# Editing a nanobody against a cytochrome c domain-containing protein

The target is a cytochrome c domain-containing protein from Pseudomonadota.

Target sequence: MIQLTPVSAALDTARQAELLYLLKHDCGSCHGMTRKGGLGPPLLPENLRDRPPMFMENTVLDGRPGTPMPPWRGLLTEQEVRWLVEAIRRGEGL

Starting nanobody, with sequential rather than antibody numbering: EVQLVESGGGLVQAGGSLRLSCVASGIILGLGLLAWYRQPPGNERDWVATILREKTNSADSVKGRFTVSRDNAKNTLYLQMNSLEPEDTATYYCWDLRRQIWGQGTLVTVSS

Folding the sequences together gives this model.
Amino acid sequence: MIQLTPVSAALDTARQAELLYLLKHDCGSCHGMTRKGGLGPPLLPENLRDRPPMFMENTVLDGRPGTPMPPWRGLLTEQEVRWLVEAIRRGEGL
Amino acid sequence: EVQLVESGGGLVQAGGSLRLSCVASGIILGLGLLAWYRQPPGNERDWVATILREKTNSADSVKGRFTVSRDNAKNTLYLQMNSLEPEDTATYYCWDLRRQIWGQGTLVTVSS
């Protein structure tokens, strides 16, 4: 028996679709539309395997000062960022 | 030709207000992330404020004093700056994240 514990992200399906659209177009503009990199570093699962998820979440929320990566805090909730980071790490939408 | 052009900068006394405009040509400003950055003299470019659809955020140093907004009919991004301080002196740039386009900047000088 495979035990599936639902991820407790209380995001409805419409919001998840919006976040995947954002990932492709807004994150993809810098990180590549297929996440192979561009102005920003690649975001493929193999590129992220050794990075803690919390580091990725904080980078999205707070940005990287001195770079064009802006803080997304206040534009996305922490729950939305956590969901998005999990989606990126599993290669969702590729 | 695709451009972002900032305007509205100038010399202003401390405590004063300015409204910066960023007009896009050759593209339509999308619903993706738009931002204002500023570069104080001799320093790096710092984030000031962002807008994504109806949601905004701003740096702690300007929170409550600066407001970002946009007017899609005029294809323009705005930065309303109130209660200006000498530390706000900088060249202000608008940024379109999806297109990776910066404006050429508008200088704001705040005198005491």

All structures and statements about binding here come from computation, not from experiment.

## Arg98Ser

What happens when Arg98, in the binder's CDR3, shrinks to serine?

Result: Predicted binding is far weaker than for the starting design, which remains the template for further edits. Arg98 lies against target Asp26 and forms a salt bridge with it. Serine is short and uncharged, and the mutant has no reliable pose, suggesting that this bridge anchors the complex.

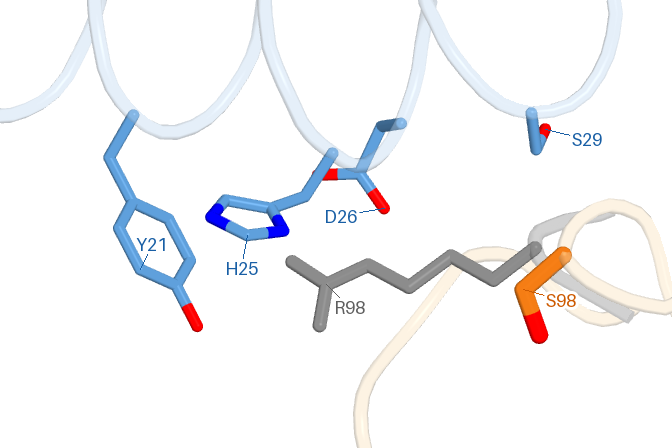
Arg98Ser near target His25, Asp26 and Ser29, with the old side chain gray, the new one orange and target residues blue. Each close-up shows one of several predicted models, with close polar atoms joined by dashes; the text goes by what most predictions agree on, which may be fewer bonds.

## Asn57Trp + Arg98Tyr

How does the binder fare with aromatic rings at CDR2 position 57 and CDR3 position 98?

Result: The calculation strongly disfavors the pair. In the template, Asn57 hydrogen-bonds to the backbone of target Arg73, while Arg98 pairs with target Asp26. The mutant cannot be placed with confidence, and either edit could be responsible.

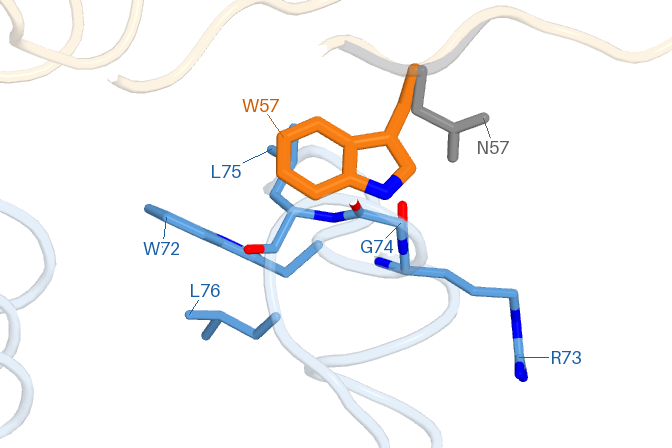
Asn57Trp, overlaid on the template's pose, near target Trp72, Arg73 and Leu75.

## Arg98Tyr

What does tyrosine at binder position 98 do alone?

Result: Predicted affinity is much lower, so this edit needs no help from Trp57 to cause a large loss. No dependable pose emerges. Tyrosine offers bulk and a hydroxyl but no positive charge, which is probably what target Asp26 requires.

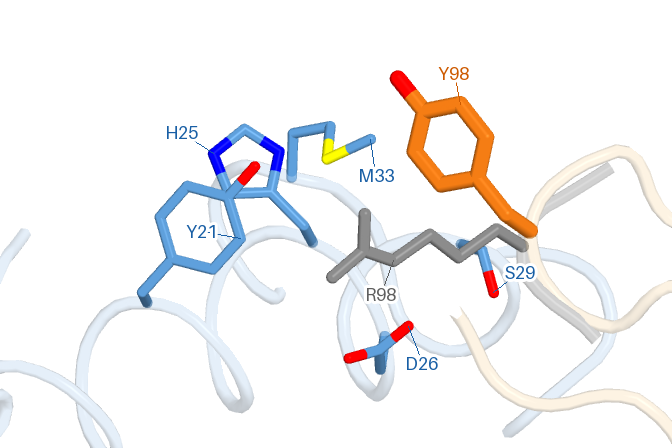
Arg98Tyr near target Tyr21, His25 and Asp26.

## Leu97Asn

What follows if CDR3 Leu97 becomes a polar asparagine?

Result: The mutant is about level with the template in silico and is not kept. Leu97 rests on target Asp26 and Pro70, whereas asparagine hydrogen-bonds to the Asp26 backbone. Both use their own backbone to bond with target Ser29. Binder Thr50, Trp95 and Gln100 also gain packing on target Pro70, Pro68 and Ser29, respectively, so gains and losses may cancel.

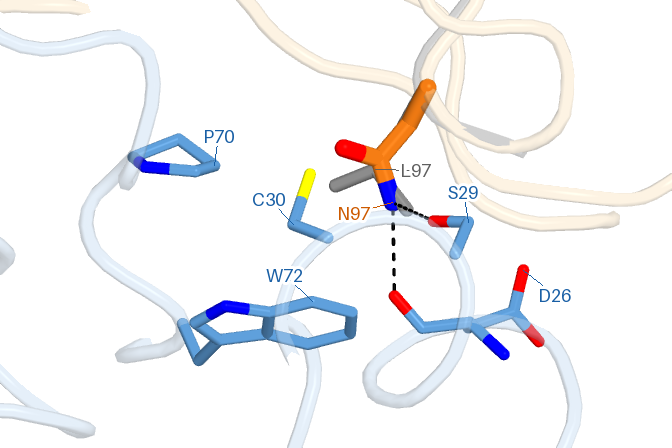
Leu97Asn near target Asp26, Ser29 and Pro70.

## Leu52Met + Asn57Trp

How does CDR2 respond to methionine at 52 and tryptophan at 57?

Result: This mutant is far inferior by the score, and its placement is uncertain. Leu52 sits on target Trp72 and Leu75. Methionine preserves its hydrophobic character, while tryptophan may be too bulky to reproduce Asn57's bond to the target backbone. Their effects cannot be separated.

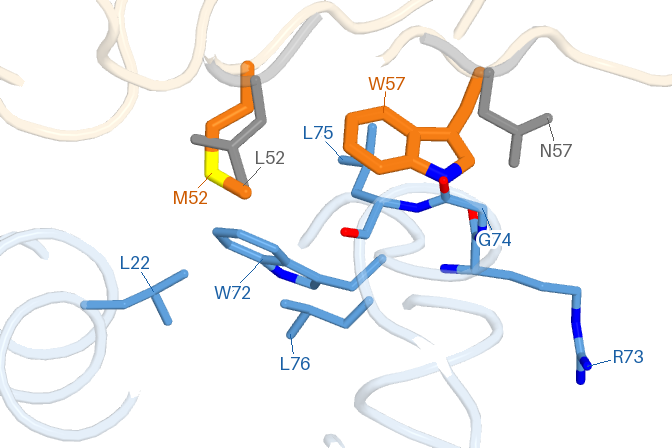
Leu52Met + Asn57Trp, overlaid on the template's pose, near target Trp72, Arg73 and Leu75.

## Leu33Met + Arg98Lys

What comes of two chemically conservative edits, in CDR1 and CDR3?

Result: Predicted binding is much weaker. Binder Leu33 nestles against target Pro70, Trp72 and Leu75, and Arg98 bridges to target Asp26. The replacements keep hydrophobicity and charge but alter shape and reach. Without a trustworthy pose, neither can be singled out.

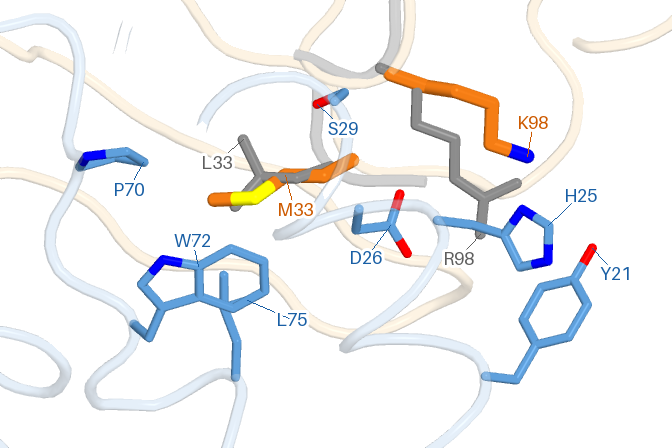
Leu33Met + Arg98Lys near target Asp26, Pro70, Trp72 and Leu75.

## Asn57Tyr

What is the effect of tyrosine alone at CDR2 position 57?

Result: The mutant underperforms in silico and finds no convincing pose. Asparagine's compact amide bonds to the backbone of target Arg73. Tyrosine holds its polar group much farther out, probably in the wrong place for that loop.

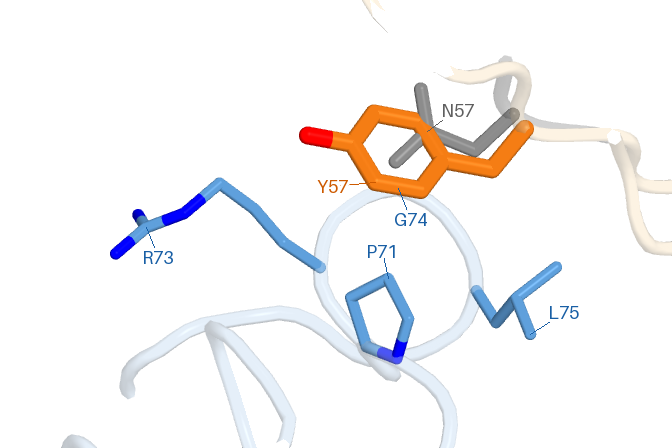
Asn57Tyr near target Pro71, Arg73 and Leu75.

## Leu33Ile + Thr50Leu

What if CDR1 takes isoleucine at 33 and CDR2 takes leucine at 50?

Result: Predicted affinity is far lower, and the binding geometry is unresolved. Binder Thr50 only grazes target Pro70, Pro71 and Leu75, next to the patch that Leu33 covers. Leucine might crowd that space, or isoleucine's earlier branch might fit the patch poorly.

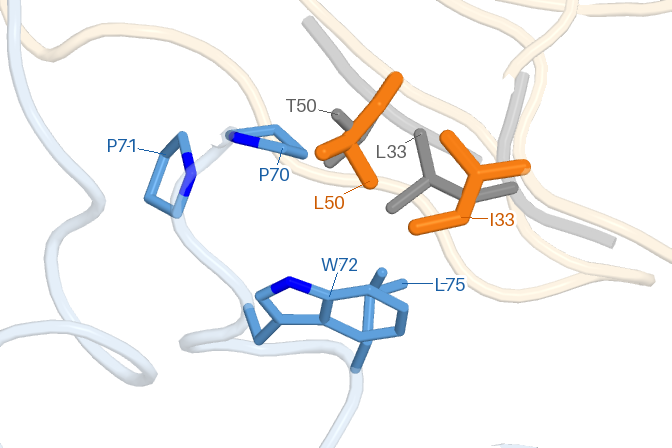
Leu33Ile + Thr50Leu near target Pro70, Pro71, Trp72 and Leu75.

## Leu33Ile + Leu52Lys

How does the same isoleucine fare alongside lysine at CDR2 position 52?

Result: The pair is disfavored by the calculation, with no credible pose. Both original leucines lean on target Trp72 and Leu75, so the edits reshape one shared contact surface and add a charge to it. Neither is tested alone, leaving the cause open.

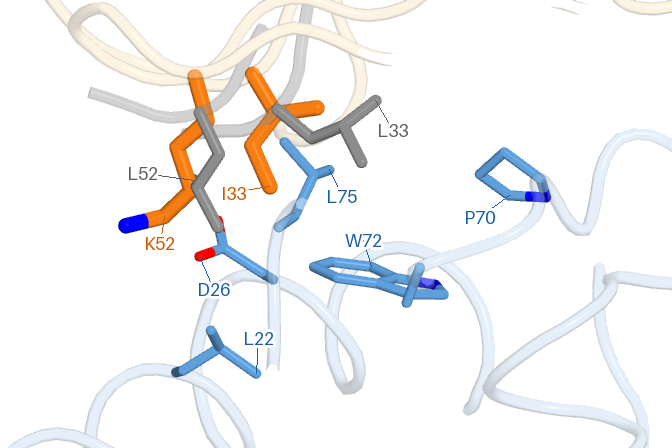
Leu33Ile + Leu52Lys near target Asp26, Trp72 and Leu75.

## Thr50Phe + Arg98Lys

What does phenylalanine at binder position 50 do together with lysine at 98?

Result: The mutant underperforms by a wide margin in silico, and its pose is unreliable. A large ring replaces threonine's light touch on target Pro70, Pro71 and Leu75, while a shorter cation replaces the partner of target Asp26. Crowding, a lost salt bridge or both could be involved.

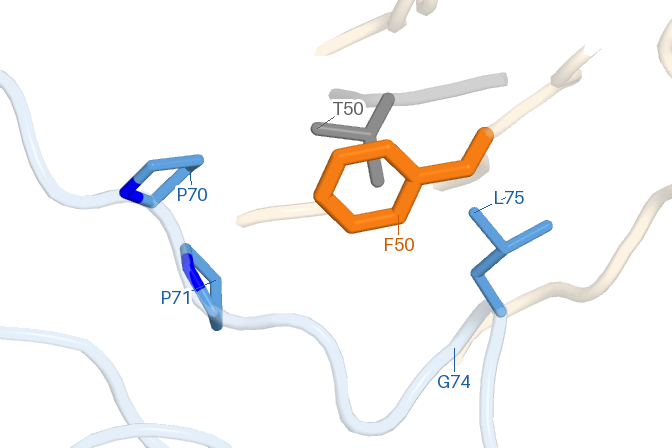
Thr50Phe near target Pro70, Pro71 and Leu75.

## Leu52Arg

What happens when CDR2 Leu52 becomes arginine?

Result: Predicted binding is stronger, and this mutant becomes the template. Arginine retains leucine's packing on target Trp72 and Leu75, extends to Leu22 and forms a salt bridge with Asp26. Its long stem and charged tip seem to suit a hydrophobic patch bordered by an acid. The earlier lysine came with Leu33Ile, so it does not show whether another cation would serve.

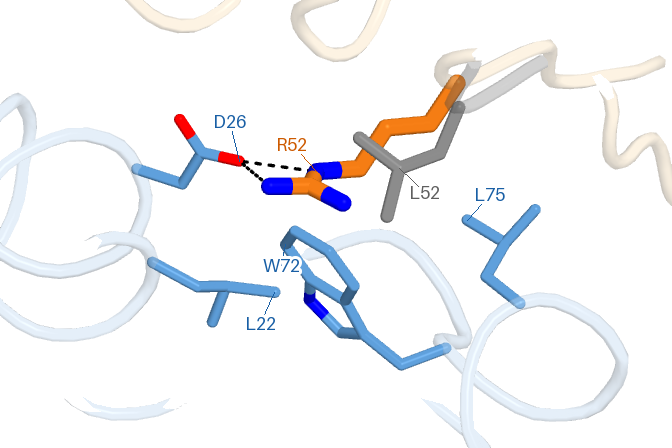
Leu52Arg near target Leu22, Asp26, Trp72 and Leu75.

## Leu33Ala

With Arg52 in place, what does trimming CDR1 Leu33 to alanine do?

Result: The mutant is far inferior to the new template by the score. Leu33 now lies on target Pro70 and Trp72. A lone methyl group probably covers too little of those rings, and no well-defined pose remains.

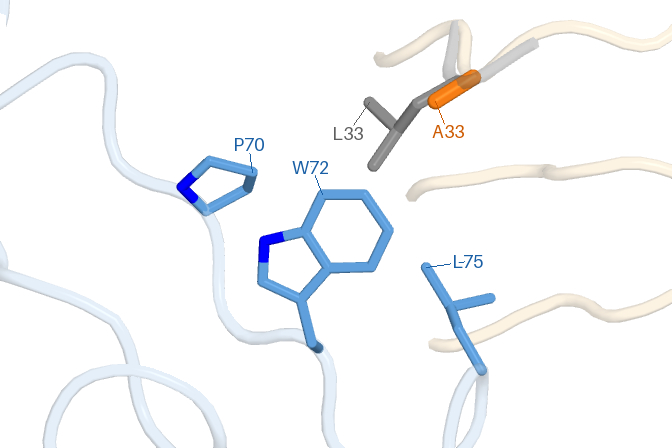
Leu33Ala, overlaid on the template's pose, near target Pro70, Trp72 and Leu75.

## Gln100Lys

How does lysine compare with glutamine at CDR3 position 100?

Result: Predicted affinity is higher, and Lys100 joins Arg52 in the template. Both side chains hydrogen-bond to the backbone of target Ser29 and rest on Cys30 and Leu39. Lysine also packs against Ser29. With no salt bridge appearing, the gain may reflect a closer fit of its flexible chain.

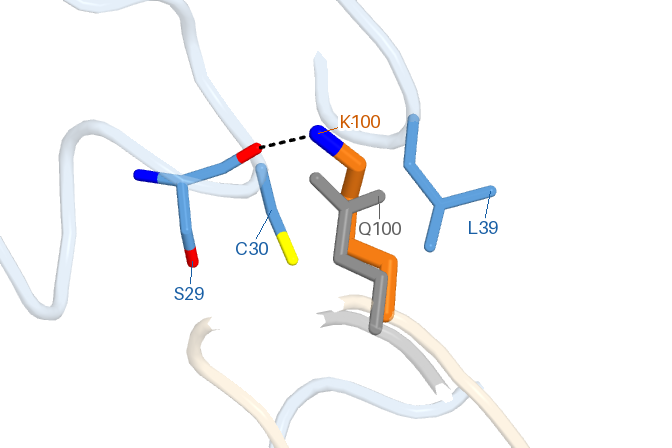
Gln100Lys near target Ser29, Cys30 and Leu39.

## Ile28Asn

What follows when CDR1 Ile28 becomes asparagine?

Result: Predicted binding is essentially unchanged, and the template keeps isoleucine. Neither residue makes lasting contact with the target, which likely explains why the switch in polarity matters little.

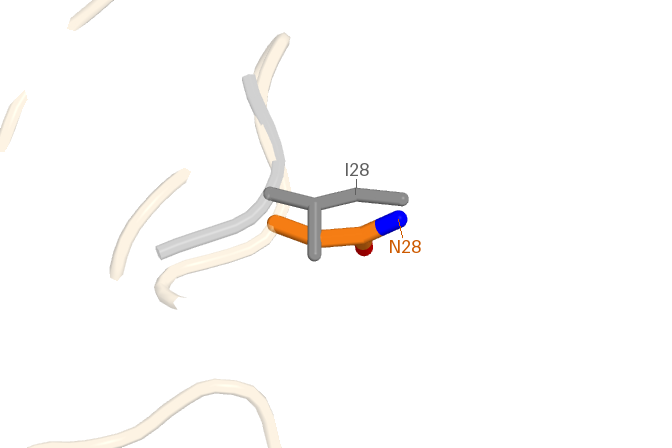
Ile28Asn, with no target residue near enough to be drawn.

## Arg98Lys

How does lysine at CDR3 position 98 fare as a single edit?

Result: The calculation disfavors it, so arginine stays. In this template, Arg98 lies against target His25 and Asp26 and bridges to the latter. Lys98 loses those contacts, making only a hydrogen bond from its backbone to target Ser29. Charge alone thus seems insufficient, and arginine's reach and broad guanidinium group probably matter too.

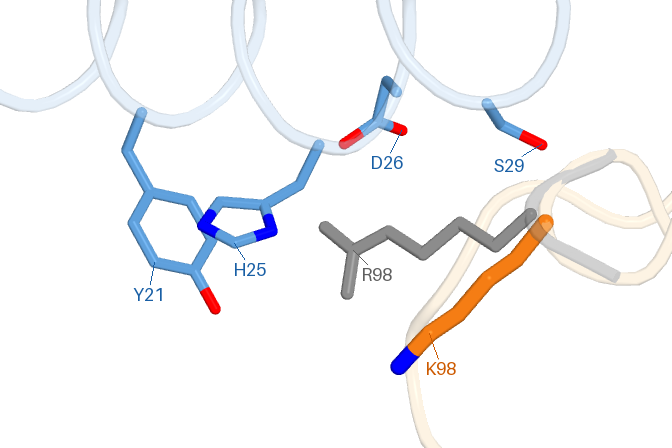
Arg98Lys near target His25, Asp26 and Ser29.

## Leu33Pro + Arg99Asn

What comes of proline at CDR1 position 33 with asparagine at CDR3 position 99?

Result: The mutant outperforms the template in silico, and both edits are carried forward. Pro33 keeps leucine's contact with target Trp72 but trades Pro70 for Asp26. Its rigid ring may fit here in a way alanine cannot. Position 99 has no persistent target contact before or after.

Elsewhere, binder Thr50 and Asn57 settle onto target Leu75, and Asn57 adds a hydrogen bond to the Pro71 backbone. Binder Lys55 no longer sits near the like-charged target Arg15, while Arg98 loses its packing on Asp26 but keeps the salt bridge. The interface appears to readjust, and neither edit can be credited alone.

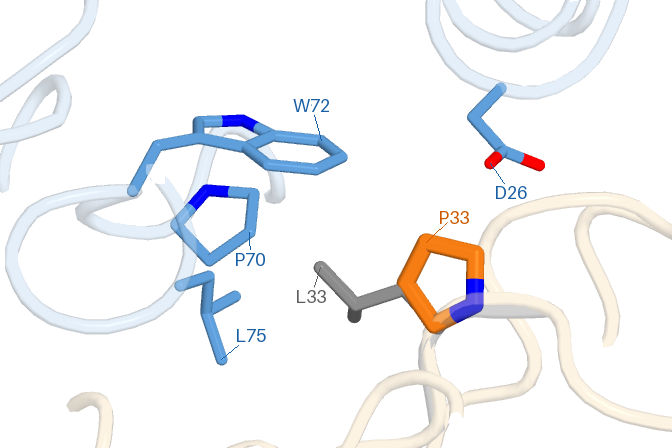
Leu33Pro near target Asp26, Pro70 and Trp72.

## Trp95Gln

What is the effect of glutamine in place of CDR3 Trp95?

Result: Predicted affinity is much lower, so the template stands. Tryptophan covers target Leu39 and Pro68 and hydrogen-bonds to the Pro68 backbone, whereas glutamine holds no stable contact. Binder Leu97 also loses its packing on target Asp26, and Lys55 returns near target Arg15. The indole ring probably helps seat the wider interface.

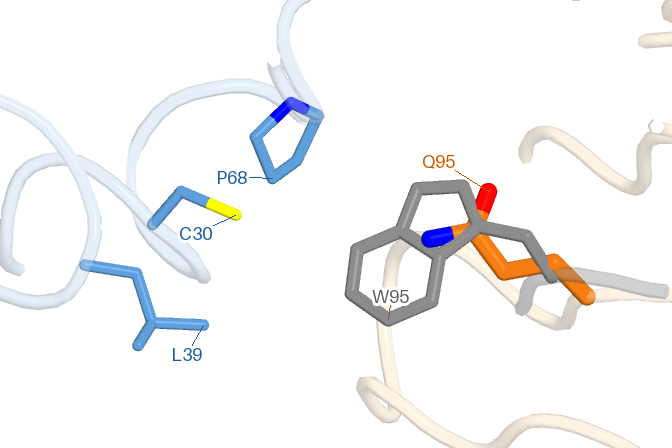
Trp95Gln near target Cys30, Leu39 and Pro68.

## The best design

The best design carries Leu33Pro + Leu52Arg + Arg99Asn + Gln100Lys. It is far superior to the start by the score, and its interface is predicted with confidence.

Final sequence: EVQLVESGGGLVQAGGSLRLSCVASGIILGLGPLAWYRQPPGNERDWVATIRREKTNSADSVKGRFTVSRDNAKNTLYLQMNSLEPEDTATYYCWDLRNKIWGQGTLVTVSS

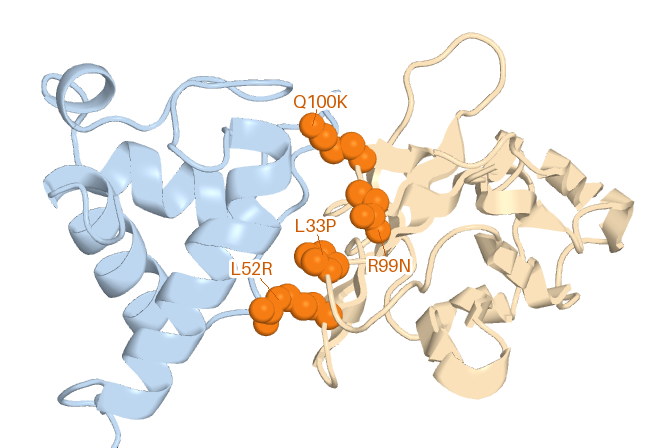
The final complex, with the target pale blue, the binder pale orange and side chains that differ from the start as orange spheres.

## What this target wants from a binder

The predictions favor arginines at binder positions 52 and 98, both bridging to Asp26 on the target's helix. Arg52 also lies along target Leu22 and Trp72. Serine, tyrosine and even lysine are disfavored at 98.

Along the target's proline-rich loop, the predictions favor ring packing and hydrogen bonds to the backbone. Binder Trp95 supplies both at Pro68, and compact Asn57 bonds to Pro71 and Arg73. Framework Tyr37, Trp47 and Trp102 also touch this loop, though none is varied. Position 33 does best with proline against target Trp72, tested only alongside Asn99. Lysine is preferred to glutamine at 100, against target Ser29, Cys30 and Leu39, while positions 28 and 97 each tolerate asparagine.

The calculations argue against alanine at 33, glutamine at 95 and aromatic rings at 57. Bulky residues at 50 also look risky, although they and Trp57 appear only in combination with other edits.